Mutating a nanobody against a bacterial lipoprotein-sorting protein

A tryptophan, with its broad indole ring, is the landmark of this site on an outer membrane lipoprotein-sorting protein from an Acidobacteriota bacterium. The binder is a nanobody, numbered sequentially along its chain. All structures and outcomes here come from computation, and no affinity is measured.

Target: MTCAGTFRALAAAAVLGLGLAGDVPAQAQQKRDLSPDEVIRAFAAKESEFYQAWKQYTYRQIGEIRIVSYNGMPTRERLTLVSDVIFHDDGTREVKLVQKRGELRSVGWTTQDTDVINNLQPFALTAEELPRYNLKYEGKERVDELNCYVFSVKPKSTKGVDLGRYFDGKIWVDDTDLQIVRTVGRPVPQGSNNKFPEFETIRQVIDNQYWFPTWTHADDRLHFGGATAHVEETITYEQYKRFGSKATIDFSTTPADTPPKKPPEKPE

Starting nanobody: QVQLVESGGGLVRTGGSLRLSCAASGSTSPIVIIKWYRQAPGLQREWIATIRFFGSKKYASSVEGRFTGSRENEETVYLYLNNLEPEDTAVYYCEVQGLKSFEYYWGQGTQVTVSS

Folding the sequences together gives this model.
């Protein structure tokens, strides 16, 4: 996310996104921070728009899992999962495994463990989802060149729901675009043989409009069938392509040629 | 292909400071994670720090509060070593991970020697 491109998007979004009435020019809209409630309403609306847009893309998801030894060194145990992600007409998400390389002999990796990896990122804190959560404003924090409002996010209840149904953690909301750019947390509730790590996800701007997940990382001790292992998981989400629009609609010279910004990259 | 060079080691007295550098070149994707390790004579290499480009920094308990990682740009990360002790004498290595590549690269290391 350190990024020449990210910096400019910030200014443009701030000027355009505030439709306040009256004679106030767009520049005056930077006079103060928004209240926590104003920020929550804004990002929830943006998250709802993002979620609908996201379902019109295909992308490639690449997960690498490696076992880390007691002294913090990576072992030779590696598993790489390459998948294509599509959304069906009814909005359901399918992750189709394309290639699997390697194995994790010491932990007894199963298809359920793969399902956990495949589903760490698809959450969205839309206006529909948000009532299931308590949010607490934690202040502002800089993320690279962005200034962000930070919220703790905890489900109101996990009783009687499927494992991993909700998100428990923190979110960072850019103070200009009012969109989620970073999350850190874990899926809850967790079971006794639970493989839901604490994970960090970074989003980047795709098609100059929404912040899409591009990178997820977990470095956690997880329980596998009676054993605990130190596992490092990295997931990338790349080659976002809008499938509902057809190639003819995408005659724009920009989005098709621009890979997802490496966030961080340039920065970095 | 990525080339990775650690530098900045040297001889320093107890209580002194050094700045180590990790420079990565040739990457086709952004570097997003940099890890620091060290290997003292006769011991196994051990992890000491992880610097995530957009995320948190983490340190081994043996160095927390004394060592600080800092990312200066897309190609260079520093590790500031403060309040050095003779036990910090080691060869220091960095390892990098790129955004679109899961290949990990090591350099040759840089020697830090702390005299009593």
């Amino acid at each position: 996310m350190t990024c020449a491109g990210t910096f400019r998007a910030l200014a443009a979004a701030a000027v355009l996104g505030l439709g306040l009435a009256g004679d106030v020019p767009a520049q005056a809209q930077q006079k103060r921070d928004l209240s926590p409630d104003e920020v929550i309403r804004a990002f929830a609306a943006k998250e709802s728009e993002f979620y609908q847009a996201w379902k019109q893309y295909t992308y490639r998801q690449i997960g690498e899992i490696r076992i880390v030894s007691y002294n913090g060194m990576p072992t030779r145990e590696r598993l790489t999962l390459v998948s294509d992600v599509i959304f069906h007409d009814d909005g359901t998400r399918e992750v189709k495994l394309v290639q699997k390389r390697g194995e994790l002999r010491s932990v007894g990796w199963t298809t359920q463990d793969t399902d956990v990896i495949n589903n760490l990122q698809p959450f969205a804190l839309t206006a529909e989802e948000l009532p299931r959560y308590n949010l607490k404003y934690e202040g502002k924090e800089r993320v690279d060149e962005l200034n962000c409002y930070v919220f703790s996010v905890k489900p109101k209840s996990t009783k009687g729901v499927d494992l991993g149904r909700y998100f428990d953690g923190k979110i960072w909301v850019d103070d200009t675009d009012l969109q989620i750019v970073r999350t850190v947390g874990r899926p809850v509730p967790q079971g006794s043989n639970n493989k839901f790590p604490e994970f960090e996800t970074i989003r980047q701007v795709i098609d100059n409009q929404y912040w899409f997940p591009t990178w997820t990382h977990a470095d956690d001790r997880l329980h596998f069938g009676g054993a605990t292992a130190h596992v490092e998981e990295t997931i990338t989400y790349e080659q976002y392509k809008r499938f509902g629009s057809k190639a003819t609609i995408d005659f724009s010279t920009t989005p098709a040629d621009t890979p997802p910004k490496k966030p961080p990259e340039k920065p970095e | 292909q990525v080339q990775l060079v650690e530098s900045g080691g040297g001889l320093v007295r107890t209580g002194g400071s050094l700045r180590l550098s990790c420079a990565a070149s040739g990457s086709t994707s952004p570097i997003v994670i940099i890890k620091w390790y060290r290997q003292a004579p006769g011991l196994q290499r051990e992890w000491i720090a992880t610097i995530r480009f957009f995320g948190s920094k983490k340190y081994a308990s043996s160095v927390e509060g004394r060592f600080t990682g800092s990312r200066e740009n897309e190609e260079t990360v520093y590790l500031y070593l403060n309040n050095l002790e003779p036990e910090d004498t080691a060869v220091y290595y960095c390892e990098v991970q790129g955004l679109k590549s899961f290949e990990y690269y090591w350099g040759q290391g840089t020697q830090v020697t702390v005299s009593s």

That tryptophan is the target's W215, which lies on a strand with H217, near charged residues such as R66 and E232. The nanobody's CDR loops meet these strands, while its framework rests against the target's loop from N71 to P74. Each round mutates the incumbent, the best design so far.

1. What does F102L do in CDR3? The mutant is predicted to bind more tightly and becomes the incumbent. The phenylalanine lies against the target's I62, E64 and T234, while the leucine trades E64 for T236. As the pose shifts, the binder's K35 gains a salt bridge to the target's D219, and its F54 reaches the target's R182. A smaller, aliphatic side chain may let the nanobody settle more closely.

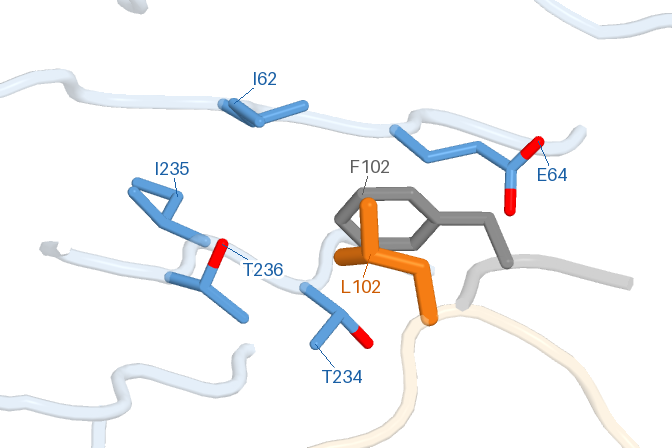
F102L is shown near the target's I62, E64, T234 and T236, with the old side chain gray, the new one orange and target residues blue. Each close-up shows one of several predicted models, with close polar atoms joined by dashes; the description keeps to bonds found in a majority of the models.

2. How does Y104D, also in CDR3, fare? Predicted affinity is lower, so tyrosine stays. Its ring rests on the target's R66 and E232, and it hydrogen-bonds to E232. Aspartate forms salt bridges with the target's R66 and R78, but the pose moves, the binder's K35 loses D219, and its L102 leaves I62 and T236. Pairing charges apparently cannot replace the tyrosine's packing and hydrogen bond.

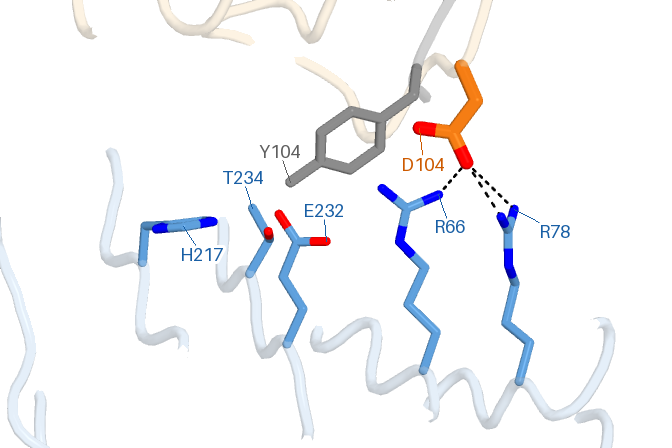
Y104D is shown with the target's R66, R78 and E232.

3. What follows from Q97N and L99V together in CDR3? The pair is expected to hurt and is dropped. The binder's Q97 hydrogen-bonds to the target's T234, and its L99 lies against I202 and W215, with a backbone hydrogen bond to W215. Both replacements are a carbon shorter and only graze the target. Lost reach is a plausible cause, though either mutation could be responsible.

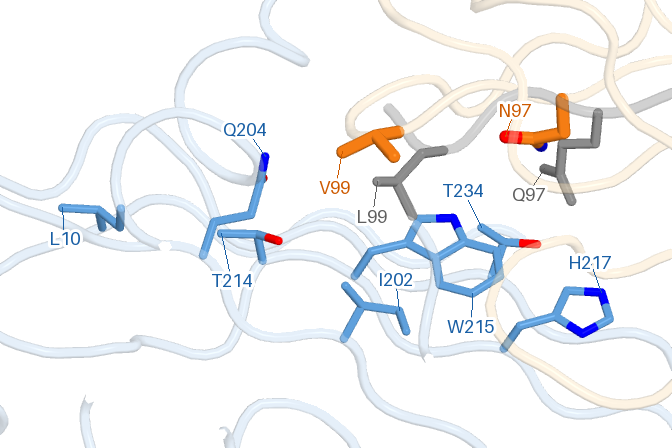
Q97N and L99V appear among the target's I202, Q204, W215 and T234.

4. What about K58G in CDR2 with Y104G? This design is predicted to bind more weakly, and the incumbent stands. The lysine only brushes the target's D219, whereas the tyrosine engages R66 and E232. Neither glycine holds a contact, and the binder's K35 and L102 suffer the same losses as in round 2. That echo points toward the missing tyrosine, without clearing K58G.

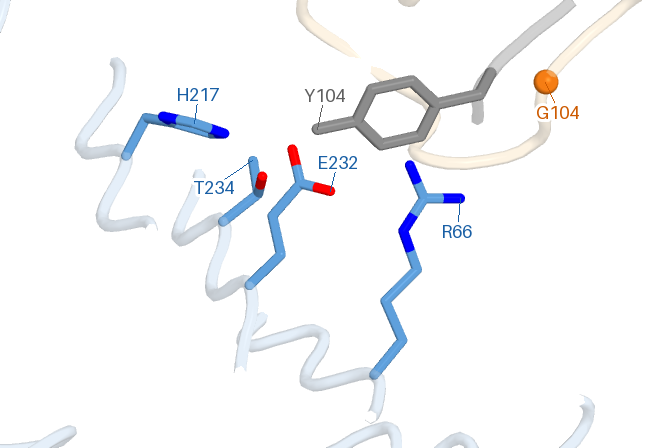
Y104G is shown beside the target's R66, H217 and E232.

5. How does V32F play out in CDR1? Predicted affinity is about the same, and valine is retained. Valine touches the target's W215, but phenylalanine finds no lasting partner. In the shifted pose, the binder's R52 meets W215, its S56 hydrogen-bonds to R182, and its R71 pairs with D144. These gains may offset losses elsewhere, including the hydrogen bond from the binder's Y104 to E232.

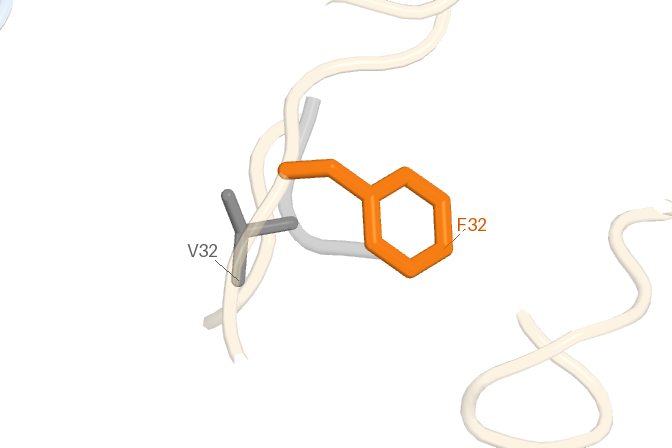
V32F is shown with the old binder laid onto the new pose and no target residue near enough to draw.

6. What happens with G55S in CDR2 plus L102F? The combination is predicted to diminish binding and is set aside. Serine adds a hydrogen bond to the target's E200, and phenylalanine regains E64 while keeping leucine's partners. Yet the binder's K35 loses D219, and its Y104 turns from E232 toward R66 and R78. This fits round 1's preference for leucine, although the serine's share is unknown.

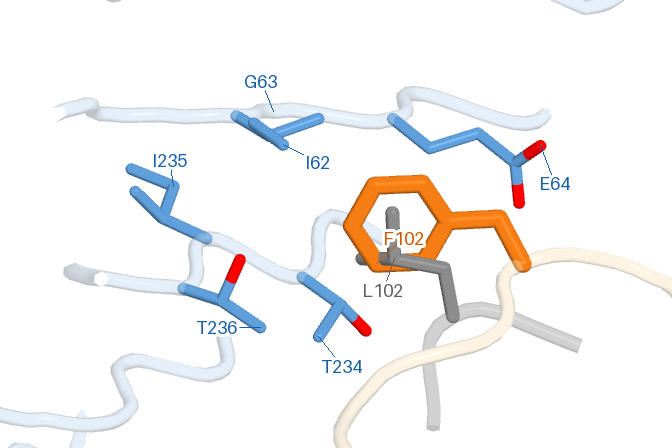
L102F is shown against the target's I62, E64, T234 and T236.

7. Where do T50E and G55Y take CDR2? They are expected to hurt, and neither is kept. Threonine has no steady target contact, while glutamate brings a negative charge close to the target's D219. Tyrosine merely skims the target's R142 and D144, and the binder's F54 loses its backbone hydrogen bond to R182. Charge repulsion, added bulk or both could be the cost.

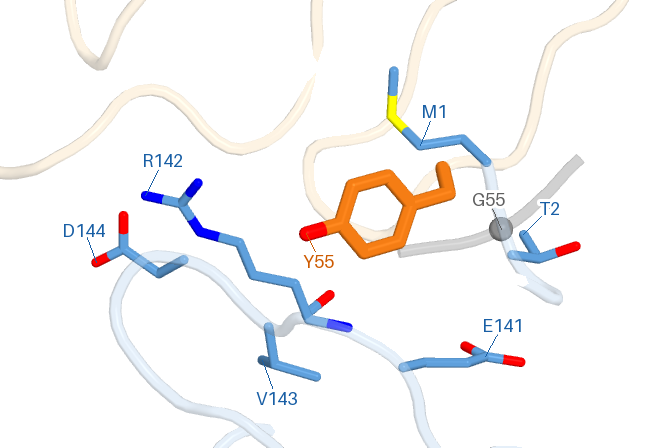
G55Y appears near the target's R142, V143 and D144, with the old binder laid onto the new pose.

8. What comes of R52K in CDR2? It is predicted to boost binding and is carried forward. Like arginine, lysine forms a salt bridge with the target's E200 and both touches and hydrogen-bonds to H217. The pose shifts and the binder's L102 leaves T236, so the contacts do not explain the gain.

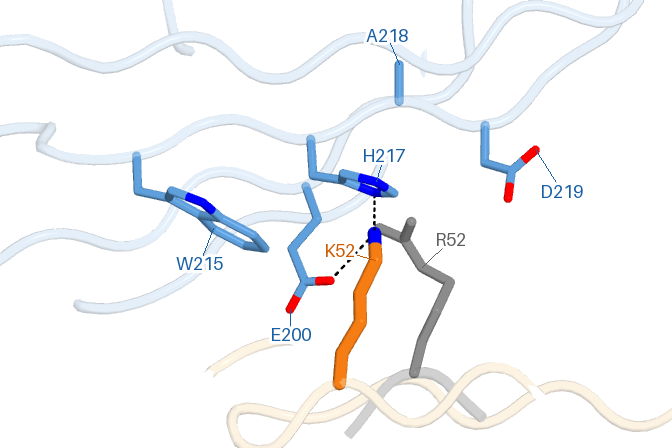
R52K is shown with the target's E200, H217 and D219.

9. How does Q97L fare in CDR3? Predicted binding is essentially unchanged, so glutamine remains. Leucine still lies against the target's T234, but its side chain cannot hydrogen-bond. The binder's L102 and Y104 also lose contacts, while its S56 gains hydrogen bonds to the target's E200, which may compensate.

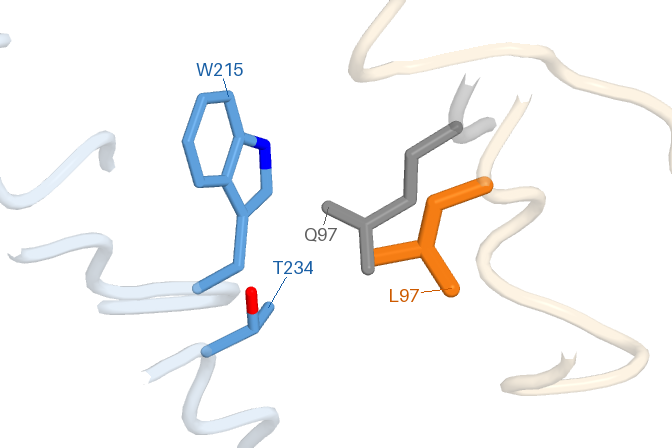
Q97L is shown beside the target's W215 and T234.

10. What does I33F do in CDR1? The mutant is predicted to bind more weakly and is discarded. Both side chains sit against the target's W215 and H217, but with phenylalanine the pose moves and the binder's Y104 loses its hydrogen bond to E232. The ring may be too bulky for a spot that isoleucine already fills.

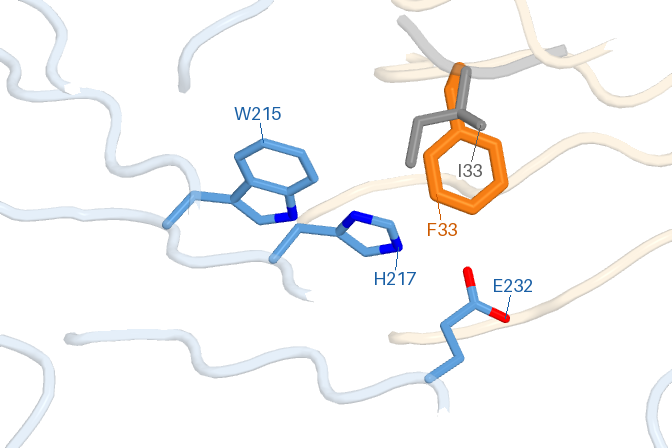
I33F is shown with the target's W215, H217 and E232.

11. What results from pairing G55D with Y104D? Predicted affinity is lower, leaving the incumbent in place. Glycine grazes the target's R182 and E200, whereas D55 holds no contact. The binder's D104 again gives up the E232 hydrogen bond for salt bridges with R66 and R78, and its L102 leaves I62 while gaining a backbone hydrogen bond to E64. Y104D is unfavorable alone in round 2, so it may suffice to explain this result.

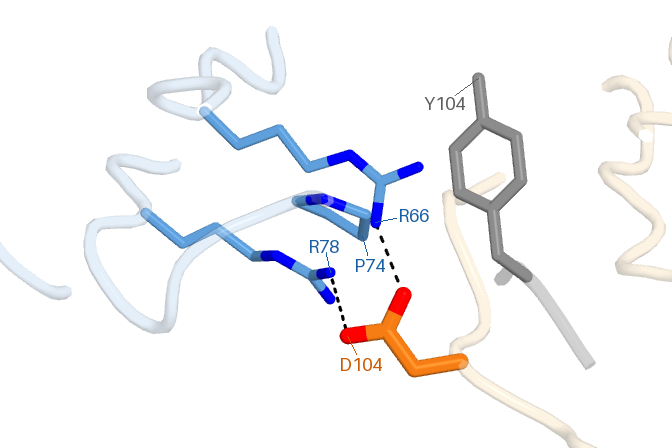
Y104D appears with the target's R66, P74 and R78, with the old binder laid onto the new pose.

12. How do L99K and L102V act together in CDR3? They are expected to help, and both enter the incumbent. Leucine at 99 rests on the target's W215, while lysine only brushes Q204, W215 and T236. Valine at 102 keeps the target's I62, E64 and T234. The shifted pose gives the binder's Q97 a new hydrogen bond to W215, which may account for the gain, but neither mutation can be credited alone.

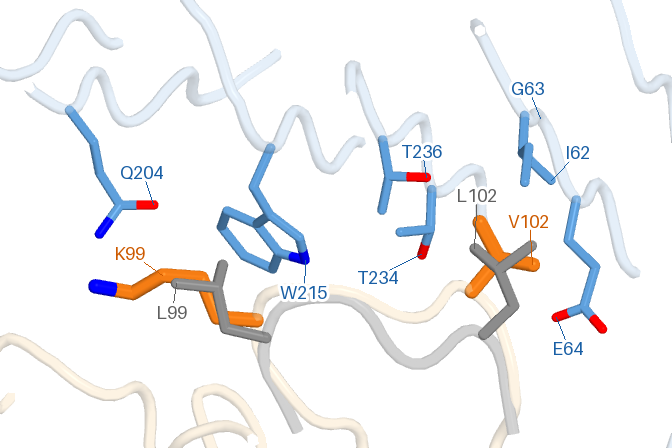
L99K and L102V are shown among the target's I62, E64, Q204, W215 and T234.

13. What is the effect of I33G in CDR1? Predicted affinity is far lower, and isoleucine stays. Glycine removes the side chain that covers the target's W215 and H217, and the complex can no longer be modelled with confidence. Taken with round 10, this suggests an anchor that needs a hydrophobic side chain of moderate size.

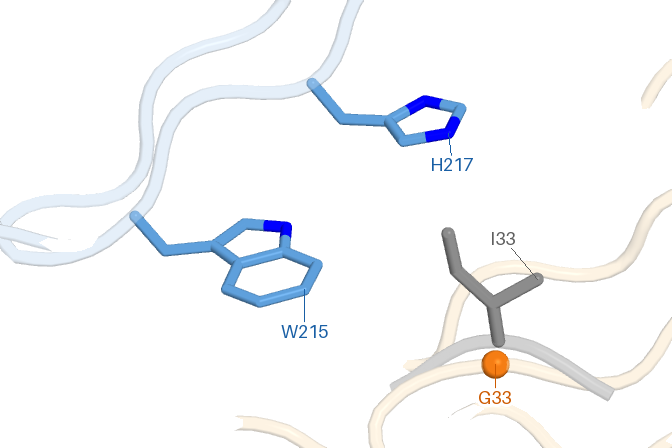
I33G is shown beside the target's W215 and H217.

14. What do V32I in CDR1 and G98S in CDR3 bring? The pair is predicted to bind more tightly and becomes the incumbent. Isoleucine leans on the target's W215 as valine does, and serine, like glycine, only grazes it. The pose shifts, but the contacts reveal no cause. Fuller packing or a less flexible CDR3 could each contribute.

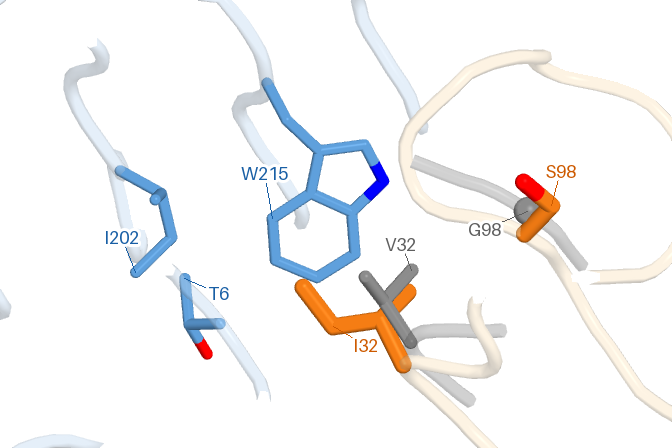
V32I and G98S are shown near the target's I202 and W215.

15. How does Q97L fare in this incumbent? It is predicted to diminish binding greatly and is rejected. Glutamine now hydrogen-bonds to both the target's W215 and T234, and leucine touches both but bonds to neither. Unlike in round 9, there is a bond to W215 to lose, and no new hydrogen bonds appear elsewhere. A mutation's cost can evidently depend on the design around it.

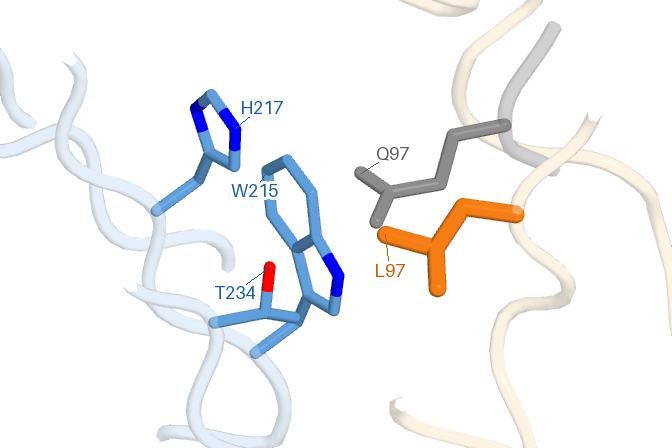
Q97L appears with the target's W215, H217 and T234.

16. What does K99R change in CDR3? Predicted affinity holds about level, so lysine is retained. In this pose either side chain lies against the target's W215. Both are long and positively charged, which may make them interchangeable here.

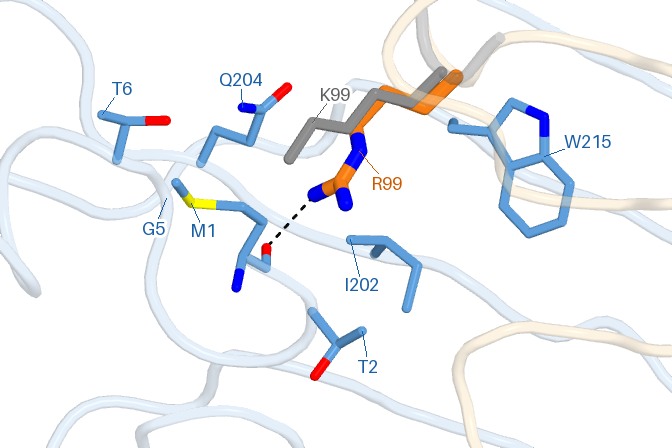
K99R is shown near the target's I202, Q204 and W215.

17. What happens with I32L in CDR1? The mutant is predicted to bind far more weakly and is not adopted. Both isomers touch the target's W215, and although the pose shifts, the binder's Q44 even gains a hydrogen bond to the target's N71. The contacts do not explain the drop. Side-chain shape may matter, but the tolerance of phenylalanine in round 5 argues against a simple rule about branching.

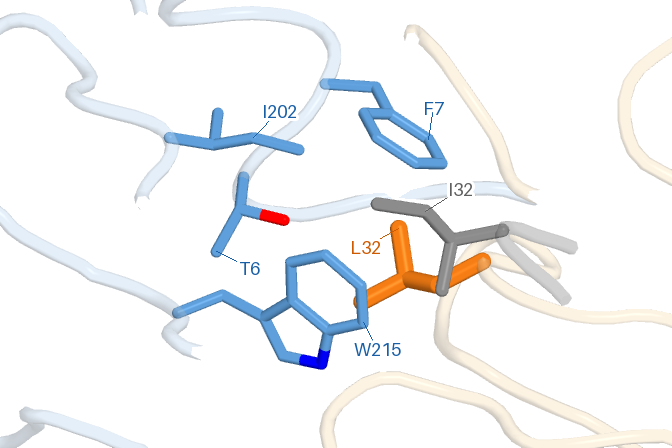
I32L is shown with the target's F7, I202 and W215.

The best design is the incumbent from round 14, which differs from the start by V32I, R52K, G98S, L99K and F102V. Its predicted affinity is far higher than the starting nanobody's, and its interface is modelled with confidence.

Final nanobody: QVQLVESGGGLVRTGGSLRLSCAASGSTSPIIIIKWYRQAPGLQREWIATIKFFGSKKYASSVEGRFTGSRENEETVYLYLNNLEPEDTAVYYCEVQSKKSVEYYWGQGTQVTVSS

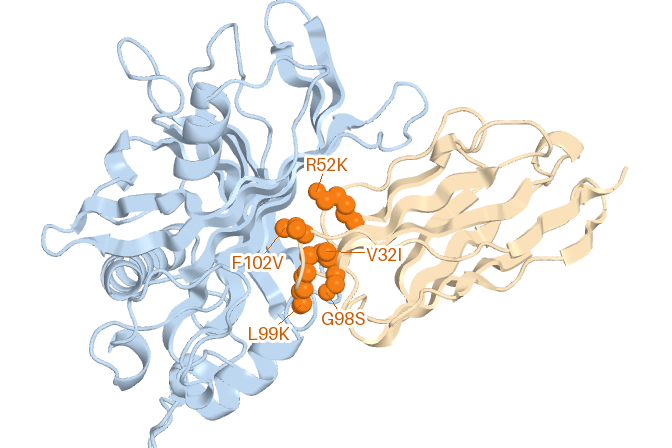
The whole final complex is shown with the target pale blue, the binder pale orange and the side chains that differ from the start as orange spheres.

The predictions favor a binder that surrounds the target's W215 and H217. That means isoleucine at binder positions 32 and 33, lysine or arginine at 99, and glutamine at 97 to hydrogen-bond with W215 and T234. At 102 they favor a modest aliphatic side chain against the target's I62 and T234, and at 104 a tyrosine that rests on R66 and hydrogen-bonds to E232.

Around this core, lysine is preferred to arginine at binder position 52, facing the target's E200. The binder's K35 pairs with D219 and E232, and its E95 with R66, while its F54 meets V143, R182 and I202. Its framework residues Y37, R45, W47 and W106 hold the target's loop from N71 to P74. These supporting residues, apart from position 52, are never mutated, so their importance is inferred from contacts alone.

The predictions disfavor glycine or phenylalanine at binder position 33, leucine at 32, aspartate at 104 and, once the bond to W215 has formed, leucine at 97. Replacing G55 or placing an acid near the target's D219 also looks risky, though those changes appear only in pairs.